# Notes on a nanobody against a RelE/ParE family toxin

The most distinctive feature of this site is a phenylalanine on a helix of the target, offered to the binder as a greasy foothold among charged and polar neighbours. The target is a type II toxin-antitoxin system RelE/ParE family toxin from the Chryseobacterium group, and the binder is a nanobody (VHH). Structures and binding outcomes alike were computed; none was measured at the bench. Residues are numbered sequentially along each chain as shown.

Target sequence: MFQIEWSVTASKQRAIALEFWIEHNKSQTYSKKIFKESLRFEKLLVKNPFLGQITDFYEVRRVLILKNFSMYYKILNNLILIVAFRDNRRNPNNLEIDK

Starting nanobody: DVQLQASGGGSVQAGGSLRLSCVASQNISLRYFSGWYRQVPGSQRERVALIVLTLTSYAGSVEGRFTISRDNAKNSIYLQMNNLKPEDSAVYYCRAADNGDYWGQGTQVTVSS

That phenylalanine is target Phe35. In the starting design, Leu50, Val52, Leu55 and Ser57 of the binder's CDR2 all packed against it. Leu55 also reached target Leu18, Gln28, Ser31 and Lys32, while Leu53 covered Ala15, Leu18 and Glu19. Charge pairs framed this patch: binder Arg31 with target Glu19, Arg47 with Glu42, and Arg95 in CDR3 with Glu5. Each design below changed the best one so far, called the reference.

## Leucine in place of Tyr32

The binder with leucine in place of Tyr32 was predicted to underperform the reference by a wide margin. Tyr32, in CDR1, had packed against target Lys12, Ala15 and Ile16 and hydrogen-bonded to Glu19. The model gave no reliable placement for the leucine. A likely reason is that leucine is smaller and cannot form that hydrogen bond. The starting design stayed the reference.

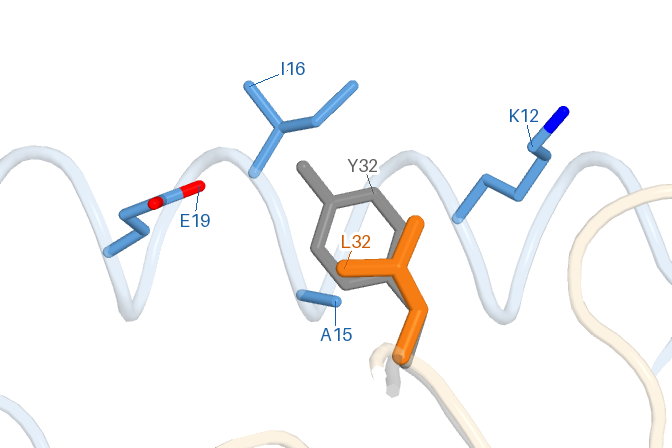
Leucine in place of binder Tyr32, near target Lys12, Ala15, Ile16 and Glu19, with the old side chain gray, the new one orange and the target's residues blue. The close-ups each come from a single predicted structure, whose polar contacts are dashed; the description keeps to bonds found in a majority of the models.

## Asparagine in place of Arg31, aspartate in place of Tyr32

So, the variant with asparagine at 31 and aspartate at 32 versus the reference: it was predicted to bind much more weakly. Arg31 had formed a salt bridge with target Glu19, and Tyr32 had packed beside it. No trustworthy pose came out for either newcomer. The pair removed a positive charge facing Glu19 and added a negative one nearby, which probably hurt, though the two effects cannot be separated. The reference was unchanged.

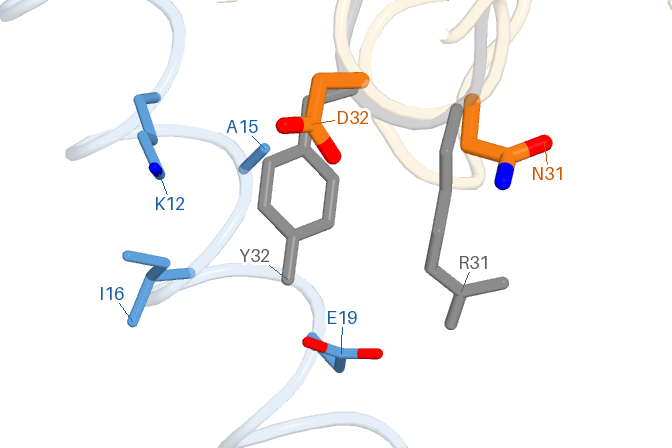
Asparagine in place of Arg31 and aspartate in place of Tyr32, laid onto the earlier design's pose, near target Lys12, Ala15, Ile16 and Glu19.

## Isoleucine in place of Val52, tryptophan in place of Ser57

The variant with isoleucine at 52 and tryptophan at 57 looked, by prediction, like a worse binder than the reference. Both positions are in CDR2. Val52 had packed against target Ala15 and Phe35; isoleucine kept both and added Leu18. Ser57 had touched Phe35, and tryptophan added Leu39. The contacts therefore do not explain the loss; they show only that more greasy surface was not enough here. Neither replacement was kept.

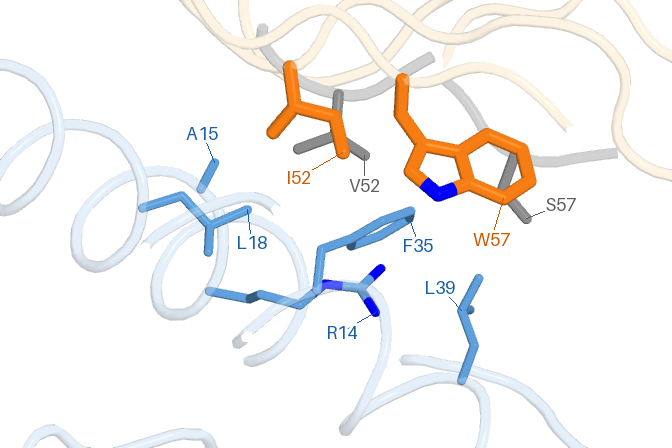
Isoleucine in place of Val52 and tryptophan in place of Ser57, near target Arg14, Ala15, Leu18, Phe35 and Leu39.

## Proline in place of Arg31, phenylalanine in place of Arg95

Had proline at 31 and phenylalanine at 95 been adopted, the target was expected to be held far more weakly. The two arginines had formed salt bridges with target Glu19 and Glu5 respectively. Neither replacement was placed with confidence. Both are uncharged, so losing the two charge pairs is a plausible cause, with the share of each unknown. The starting design remained the reference.

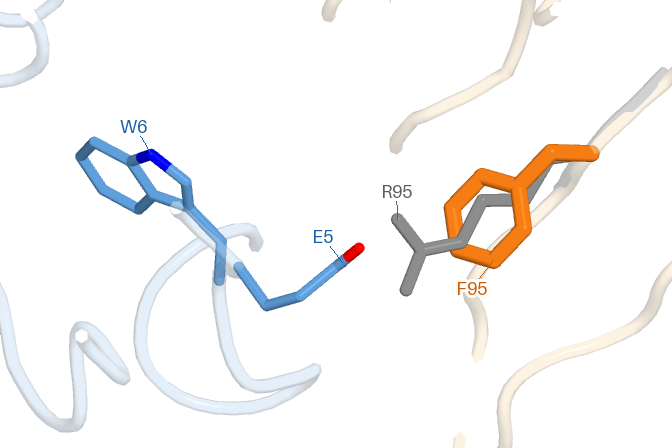
Phenylalanine in place of binder Arg95, laid onto the earlier design's pose, near target Glu5 and Trp6.

## Glutamate in place of Leu50, glycine in place of Arg95

The binder with glutamate at 50 and glycine at 95 was predicted to underperform the reference severely. Leu50, in CDR2, had packed against target Phe35, and Arg95 had paired with Glu5. Neither new residue kept a stable contact with the target. Glutamate is a poor match for an aromatic ring, and glycine has no side chain to answer Glu5; either change could have done the damage. Neither was carried forward.

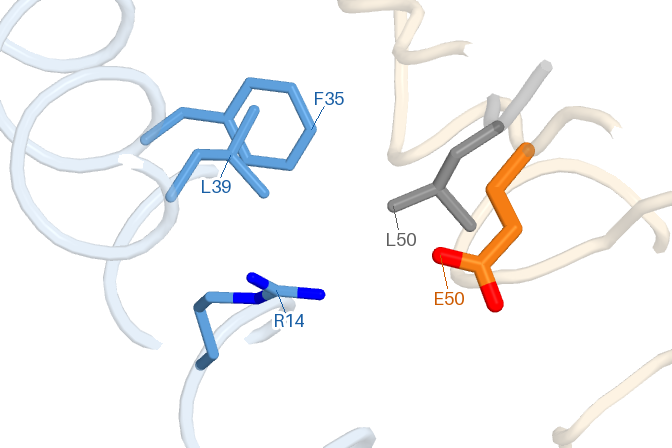
Glutamate in place of binder Leu50, near target Arg14, Phe35 and Leu39.

## Asparagine in place of Leu55, leucine in place of Arg95

So, the variant with asparagine at 55 and leucine at 95 versus the reference: it was predicted to bind far more weakly. Leu55 had lain across target Leu18, Gln28, Ser31, Lys32 and Phe35, while Arg95 had paired with Glu5. The modelled pose was too uncertain to read new contacts from. Asparagine is polar where leucine was greasy, and leucine cannot replace arginine's charge, so both probably contributed. The reference stood.

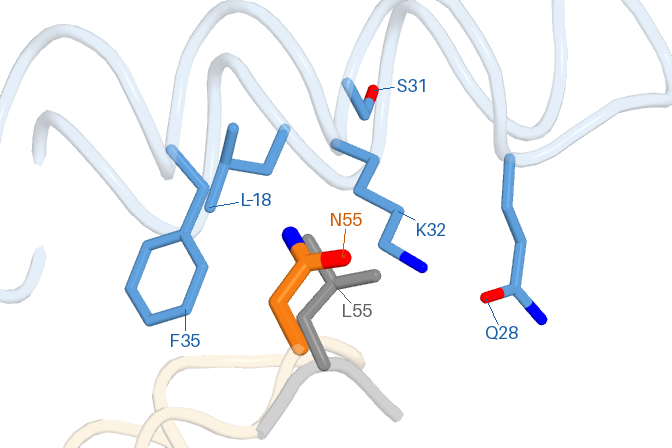
Asparagine in place of binder Leu55, laid onto the earlier design's pose, near target Leu18, Gln28, Ser31, Lys32 and Phe35.

## Leucine in place of Tyr32, glycine in place of Ser57

The variant with leucine at 32 and glycine at 57 looked, by prediction, like a worse binder than the reference. Here the leucine was placed, packing against target Lys12 and Ala15 but without Tyr32's contact with Ile16 or its hydrogen bond to Glu19. Glycine left only a faint touch on Phe35 and Leu39. Lost side-chain surface fits the result. Why leucine alone at 32 had been predicted to do even worse is not clear from the contacts. The starting design was retained.

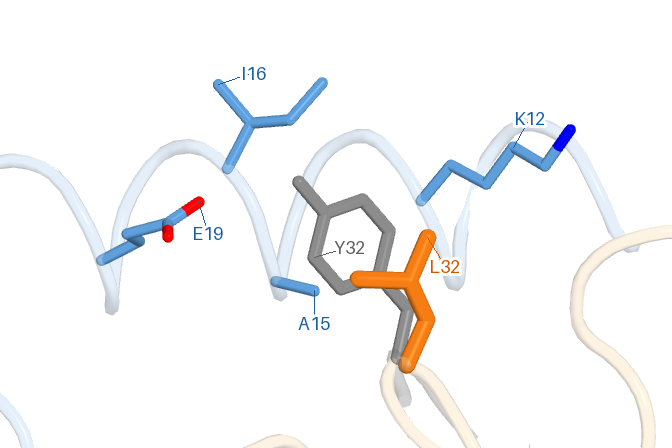
Leucine in place of binder Tyr32, near target Lys12, Ala15, Ile16 and Glu19.

## Valine in place of Leu53

With valine in place of Leu53 adopted, the target was expected to be held more tightly. Leu53, in CDR2, had packed against target Ala15, Leu18 and Glu19. Valine kept Ala15 and Glu19, while neighbouring Val52 picked up Leu18. The contacts were mostly redistributed, so they do not clearly explain the gain; a slightly smaller side chain may simply fit better there. This replacement was carried forward, and the design became the reference.

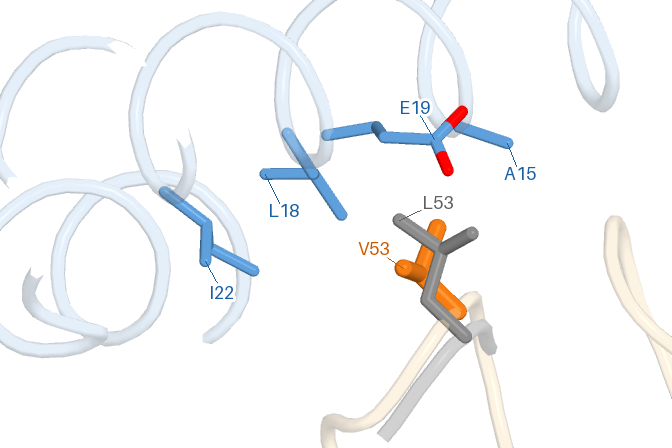
Valine in place of binder Leu53, near target Ala15, Leu18, Glu19 and Ile22.

## Tyrosine in place of Phe33, phenylalanine in place of Leu55

The binder with tyrosine at 33 and phenylalanine at 55 was predicted to outbind the reference. In CDR1, Tyr33 packed against target Ser11 just as Phe33 had. In CDR2, Phe55 kept all of Leu55's contacts and added Ile22. Nearby, Arg31 now also packed against Glu19 and Val53 reached Leu18, while Val52 gave up Ala15 and Leu18. The larger aromatic ring at 55 is a likely contributor, but the replacements were not tested apart. Both were carried forward alongside Val53.

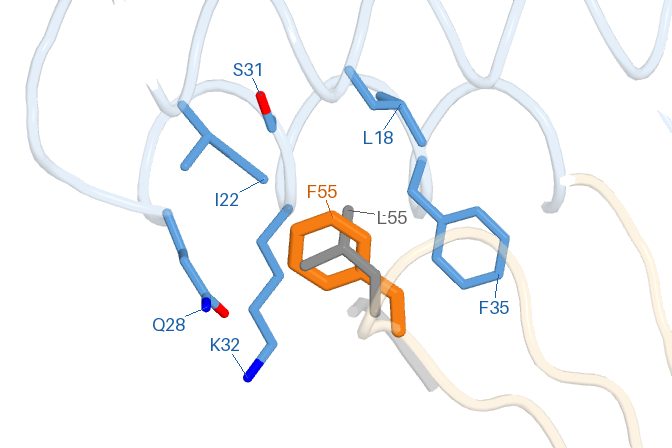
Phenylalanine in place of binder Leu55, near target Leu18, Ile22, Gln28, Ser31, Lys32 and Phe35.

## Valine in place of Phe55, valine in place of Ser57

So, the variant with valine at both 55 and 57 versus the reference: it was predicted to bind much more weakly. Phe55 had covered target Leu18, Ile22, Gln28, Ser31, Lys32 and Phe35, and Ser57 had touched Phe35. Neither valine was placed reliably. Valine is greasy but much smaller than phenylalanine, so it probably leaves the patch underfilled, though the change at 57 may share the blame. The reference held.

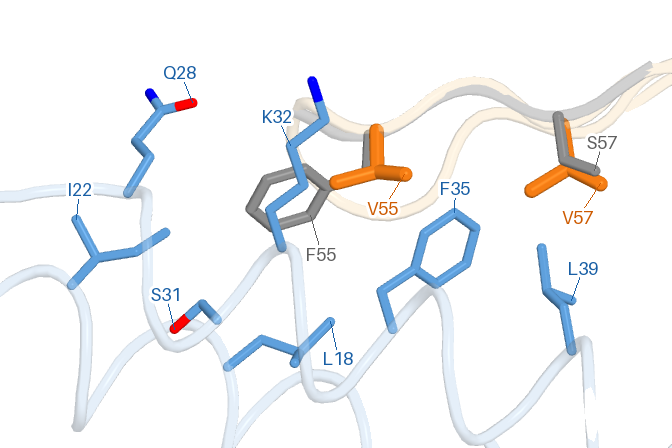
Valine in place of Phe55 and of Ser57, laid onto the earlier design's pose, near target Leu18, Ile22, Gln28, Ser31, Lys32, Phe35 and Leu39.

## Tyrosine in place of Phe55, alanine in place of Gly100

The variant with tyrosine at 55 and alanine at 100 looked, by prediction, like a far worse binder than the reference. Tyr55 gained hydrogen bonds to target Ser31 and to the backbone of Lys32, but lost its packing on Gln28, and neighbouring Leu50 lost Phe35. Residue 100, in CDR3, grazed target Val8 both before and after. A polar hydroxyl in a largely greasy patch may cost more than its hydrogen bonds return. Phe55 and Gly100 stayed.

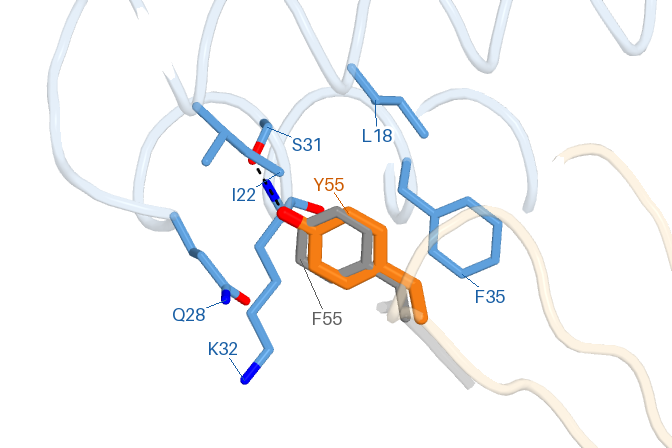
Tyrosine in place of binder Phe55, near target Leu18, Ile22, Gln28, Ser31, Lys32 and Phe35.

## Phenylalanine in place of Tyr32, phenylalanine in place of Gly100

With phenylalanine at both 32 and 100, the target was expected to be held about equally tightly. In this reference Tyr32 packed against target Lys12 and Ala15 and no longer showed a hydrogen bond to Glu19. Phenylalanine kept the same packing, and residue 100 still only grazed Val8. With the ring preserved, the missing hydroxyl probably mattered little. The reference was not changed.

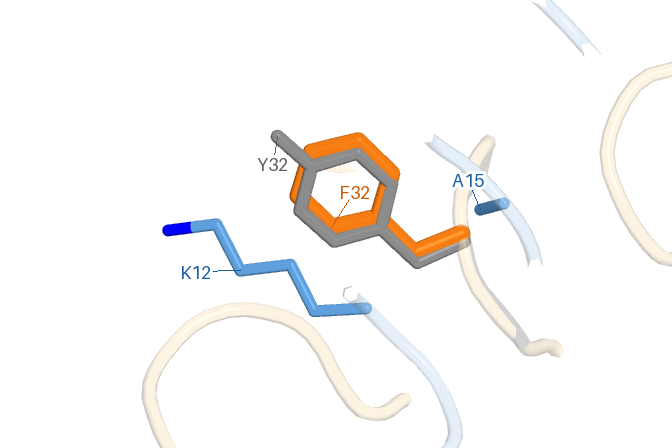
Phenylalanine in place of binder Tyr32, near target Lys12 and Ala15.

## Isoleucine in place of Ala97, valine in place of Asp101

The binder with isoleucine at 97 and valine at 101 was predicted to outbind the reference. Both positions are in CDR3. Ala97 had only brushed target Val8; Ile97 packed against Trp6, Val8 and Ser11. Residue 101 stayed at the margin of Val8, and Tyr33 lost its contact with Ser11. The added greasy surface at 97 is the likelier source of the gain, though no design tested it alone. Both replacements were carried forward, joining Tyr33, Val53 and Phe55.

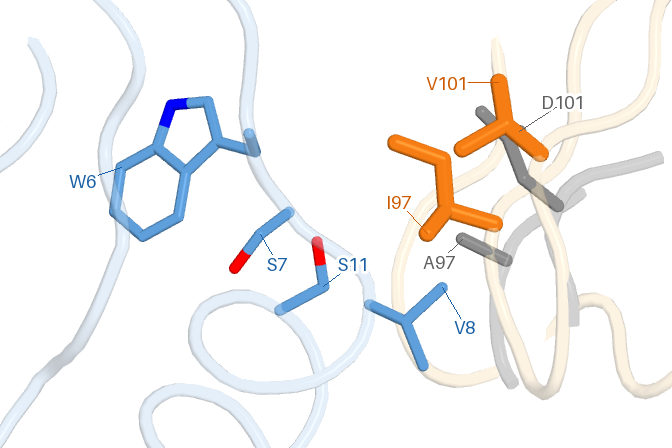
Isoleucine in place of Ala97 and valine in place of Asp101, near target Trp6, Ser7, Val8 and Ser11.

## Glutamate in place of Val52, tyrosine in place of Phe55

So, the variant with glutamate at 52 and tyrosine at 55 versus the reference: it was predicted to bind far more weakly. Val52 now packed against target Arg14 and Phe35. Glutamate formed a salt bridge with Arg14 and a hydrogen bond to the backbone of Ala15, but gave up Phe35. Tyr55 kept all of Phe55's packing and added hydrogen bonds to the backbone of Gln28 and Lys32. The new polar contacts apparently did not repay the cost of burying polar groups. Neither replacement was kept.

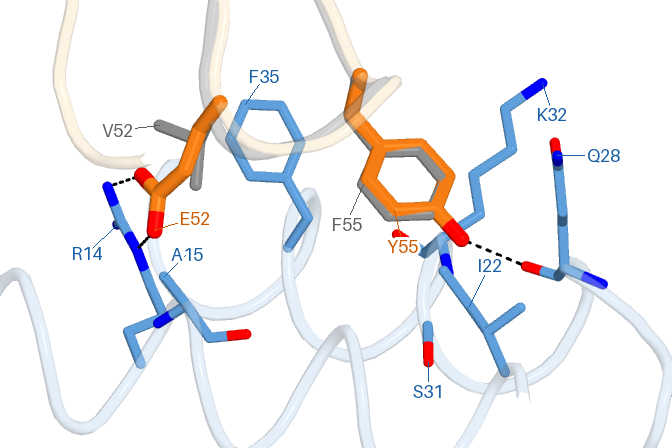
Glutamate in place of Val52 and tyrosine in place of Phe55, near target Arg14, Ala15, Ile22, Gln28, Ser31, Lys32 and Phe35.

## Leucine in place of Tyr33, aspartate in place of Val52

The variant with leucine at 33 and aspartate at 52 looked, by prediction, like a far worse binder than the reference. Leu33 kept Tyr33's contact with target Trp6. Asp52 paired with Arg14 and still packed against Phe35, yet Leu50 lost Phe35 and framework Gln44 lost Gln3. A charge set among greasy side chains is a plausible cause, though leucine at 33 was not tested alone. The reference stayed in place.

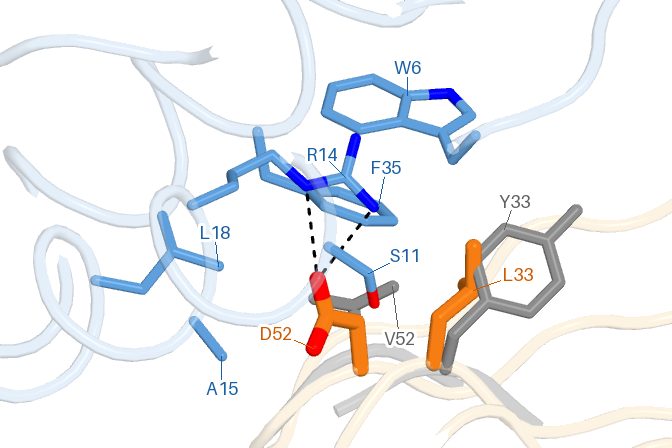
Leucine in place of Tyr33 and aspartate in place of Val52, near target Trp6, Ser11, Arg14, Ala15, Leu18 and Phe35.

## Arginine in place of Tyr32

With arginine in place of Tyr32, the target was expected to be held about equally tightly. Arginine still packed against target Lys12 and Ala15, but brought a like charge close to Lys12, and binder Asn99 lost its hydrogen bond to that lysine. Those changes alone might have been expected to lower the predicted affinity; the retained packing may have offset them. Tyr32 was kept.

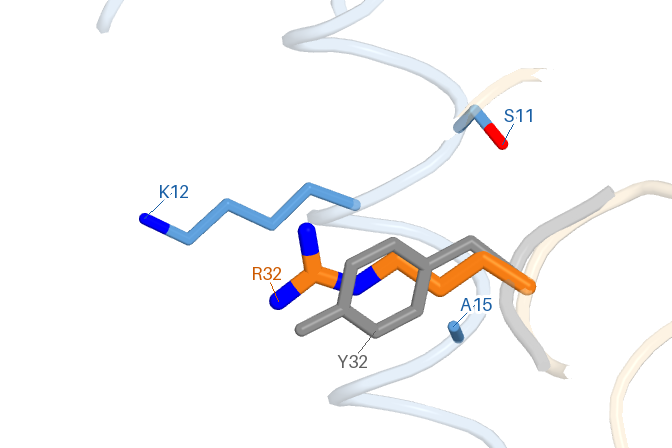
Arginine in place of binder Tyr32, near target Ser11, Lys12 and Ala15.

## Tryptophan in place of Phe55, phenylalanine in place of Ile97

The binder with tryptophan at 55 and phenylalanine at 97 was predicted to underperform the reference by a wide margin. Trp55 lost target Gln28, and Phe97 exchanged Ser11 for Ser7. Asp98 gained a salt bridge and a backbone hydrogen bond to Lys12, and Tyr33 regained Ser11. Against that, Leu50 and Ser57 lost Phe35, and Val53 lost Leu18. The bulkier rings may have pushed the neighbouring CDR2 contacts aside. Phe55 and Ile97 stayed.

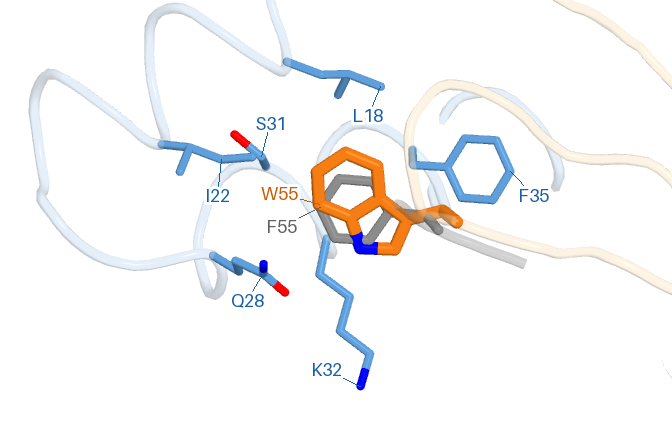
Tryptophan in place of binder Phe55, near target Leu18, Ile22, Gln28, Ser31, Lys32 and Phe35.

## Glutamate in place of Tyr33, alanine in place of Ser57

So, the variant with glutamate at 33 and alanine at 57 versus the reference: they were predicted to bind about the same. Glu33 exchanged Tyr33's packing on target Trp6 for a salt bridge with Arg14 and a hydrogen bond to Ser11. Ala57 kept Phe35. Elsewhere, Val52 moved from Arg14 to Ala15, Ile97 lost Trp6, and Asn99 lost its hydrogen bond to Lys12. Gains and losses plausibly cancelled. The reference was left as it was.

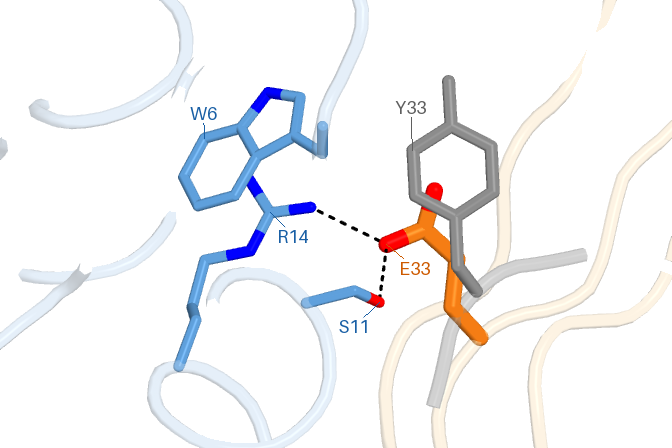
Glutamate in place of binder Tyr33, near target Trp6, Ser11 and Arg14.

## The best design

The overall best was the design that introduced Ile97 and Val101, which also carried Tyr33, Val53 and Phe55. It was predicted to bind far better than the starting nanobody, with a confidently modelled interface.

Best nanobody sequence: DVQLQASGGGSVQAGGSLRLSCVASQNISLRYYSGWYRQVPGSQRERVALIVVTFTSYAGSVEGRFTISRDNAKNSIYLQMNNLKPEDSAVYYCRAIDNGVYWGQGTQVTVSS

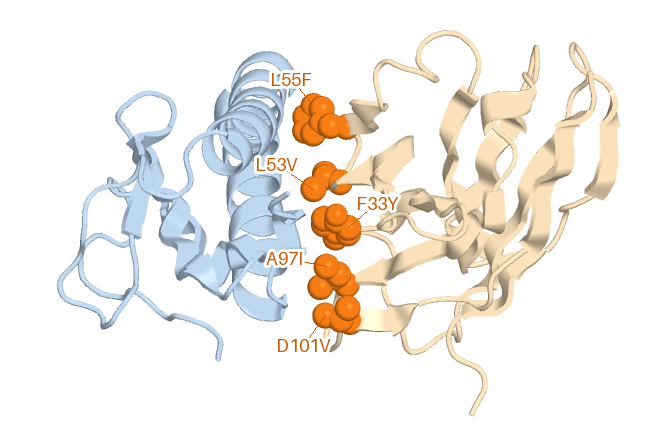
The whole final complex, with the target pale blue, the binder pale orange and the side chains that differ from the start shown as orange spheres.

## What this target wants from a binder

The predictions favor a greasy CDR2 centred on target Phe35. Position 55 carries much of it and seems to want phenylalanine: leucine served in the starting design, but designs with asparagine, valine, tyrosine or tryptophan there were all predicted to fall far behind. Each of those carried a second change, so the evidence is strong rather than clean. Leu50 and Val52 are best left greasy. Acids at 52 paired with target Arg14 and still came with large predicted losses, whereas glutamate at 33 reached the same arginine at no net predicted cost. Valine at 53 is the one predicted gain tested alone.

Position 32 favors a large side chain over target Lys12 and Ala15: tyrosine, phenylalanine and arginine came out level, while leucine lost ground. In CDR3, isoleucine at 97 suits the surface formed by Trp6, Val8 and Ser11, although its gain arrived together with valine at 101.

Arginines at 31 and 95 are worth keeping opposite target Glu19 and Glu5. Every design that removed either was predicted to be far worse, though never with that change alone. At 57, a small residue is the safe choice: serine and alanine kept the contact with Phe35, while designs with glycine, valine or tryptophan declined alongside other changes. Above all, the predictions advise against buying a new hydrogen bond or salt bridge at the expense of the greasy centre.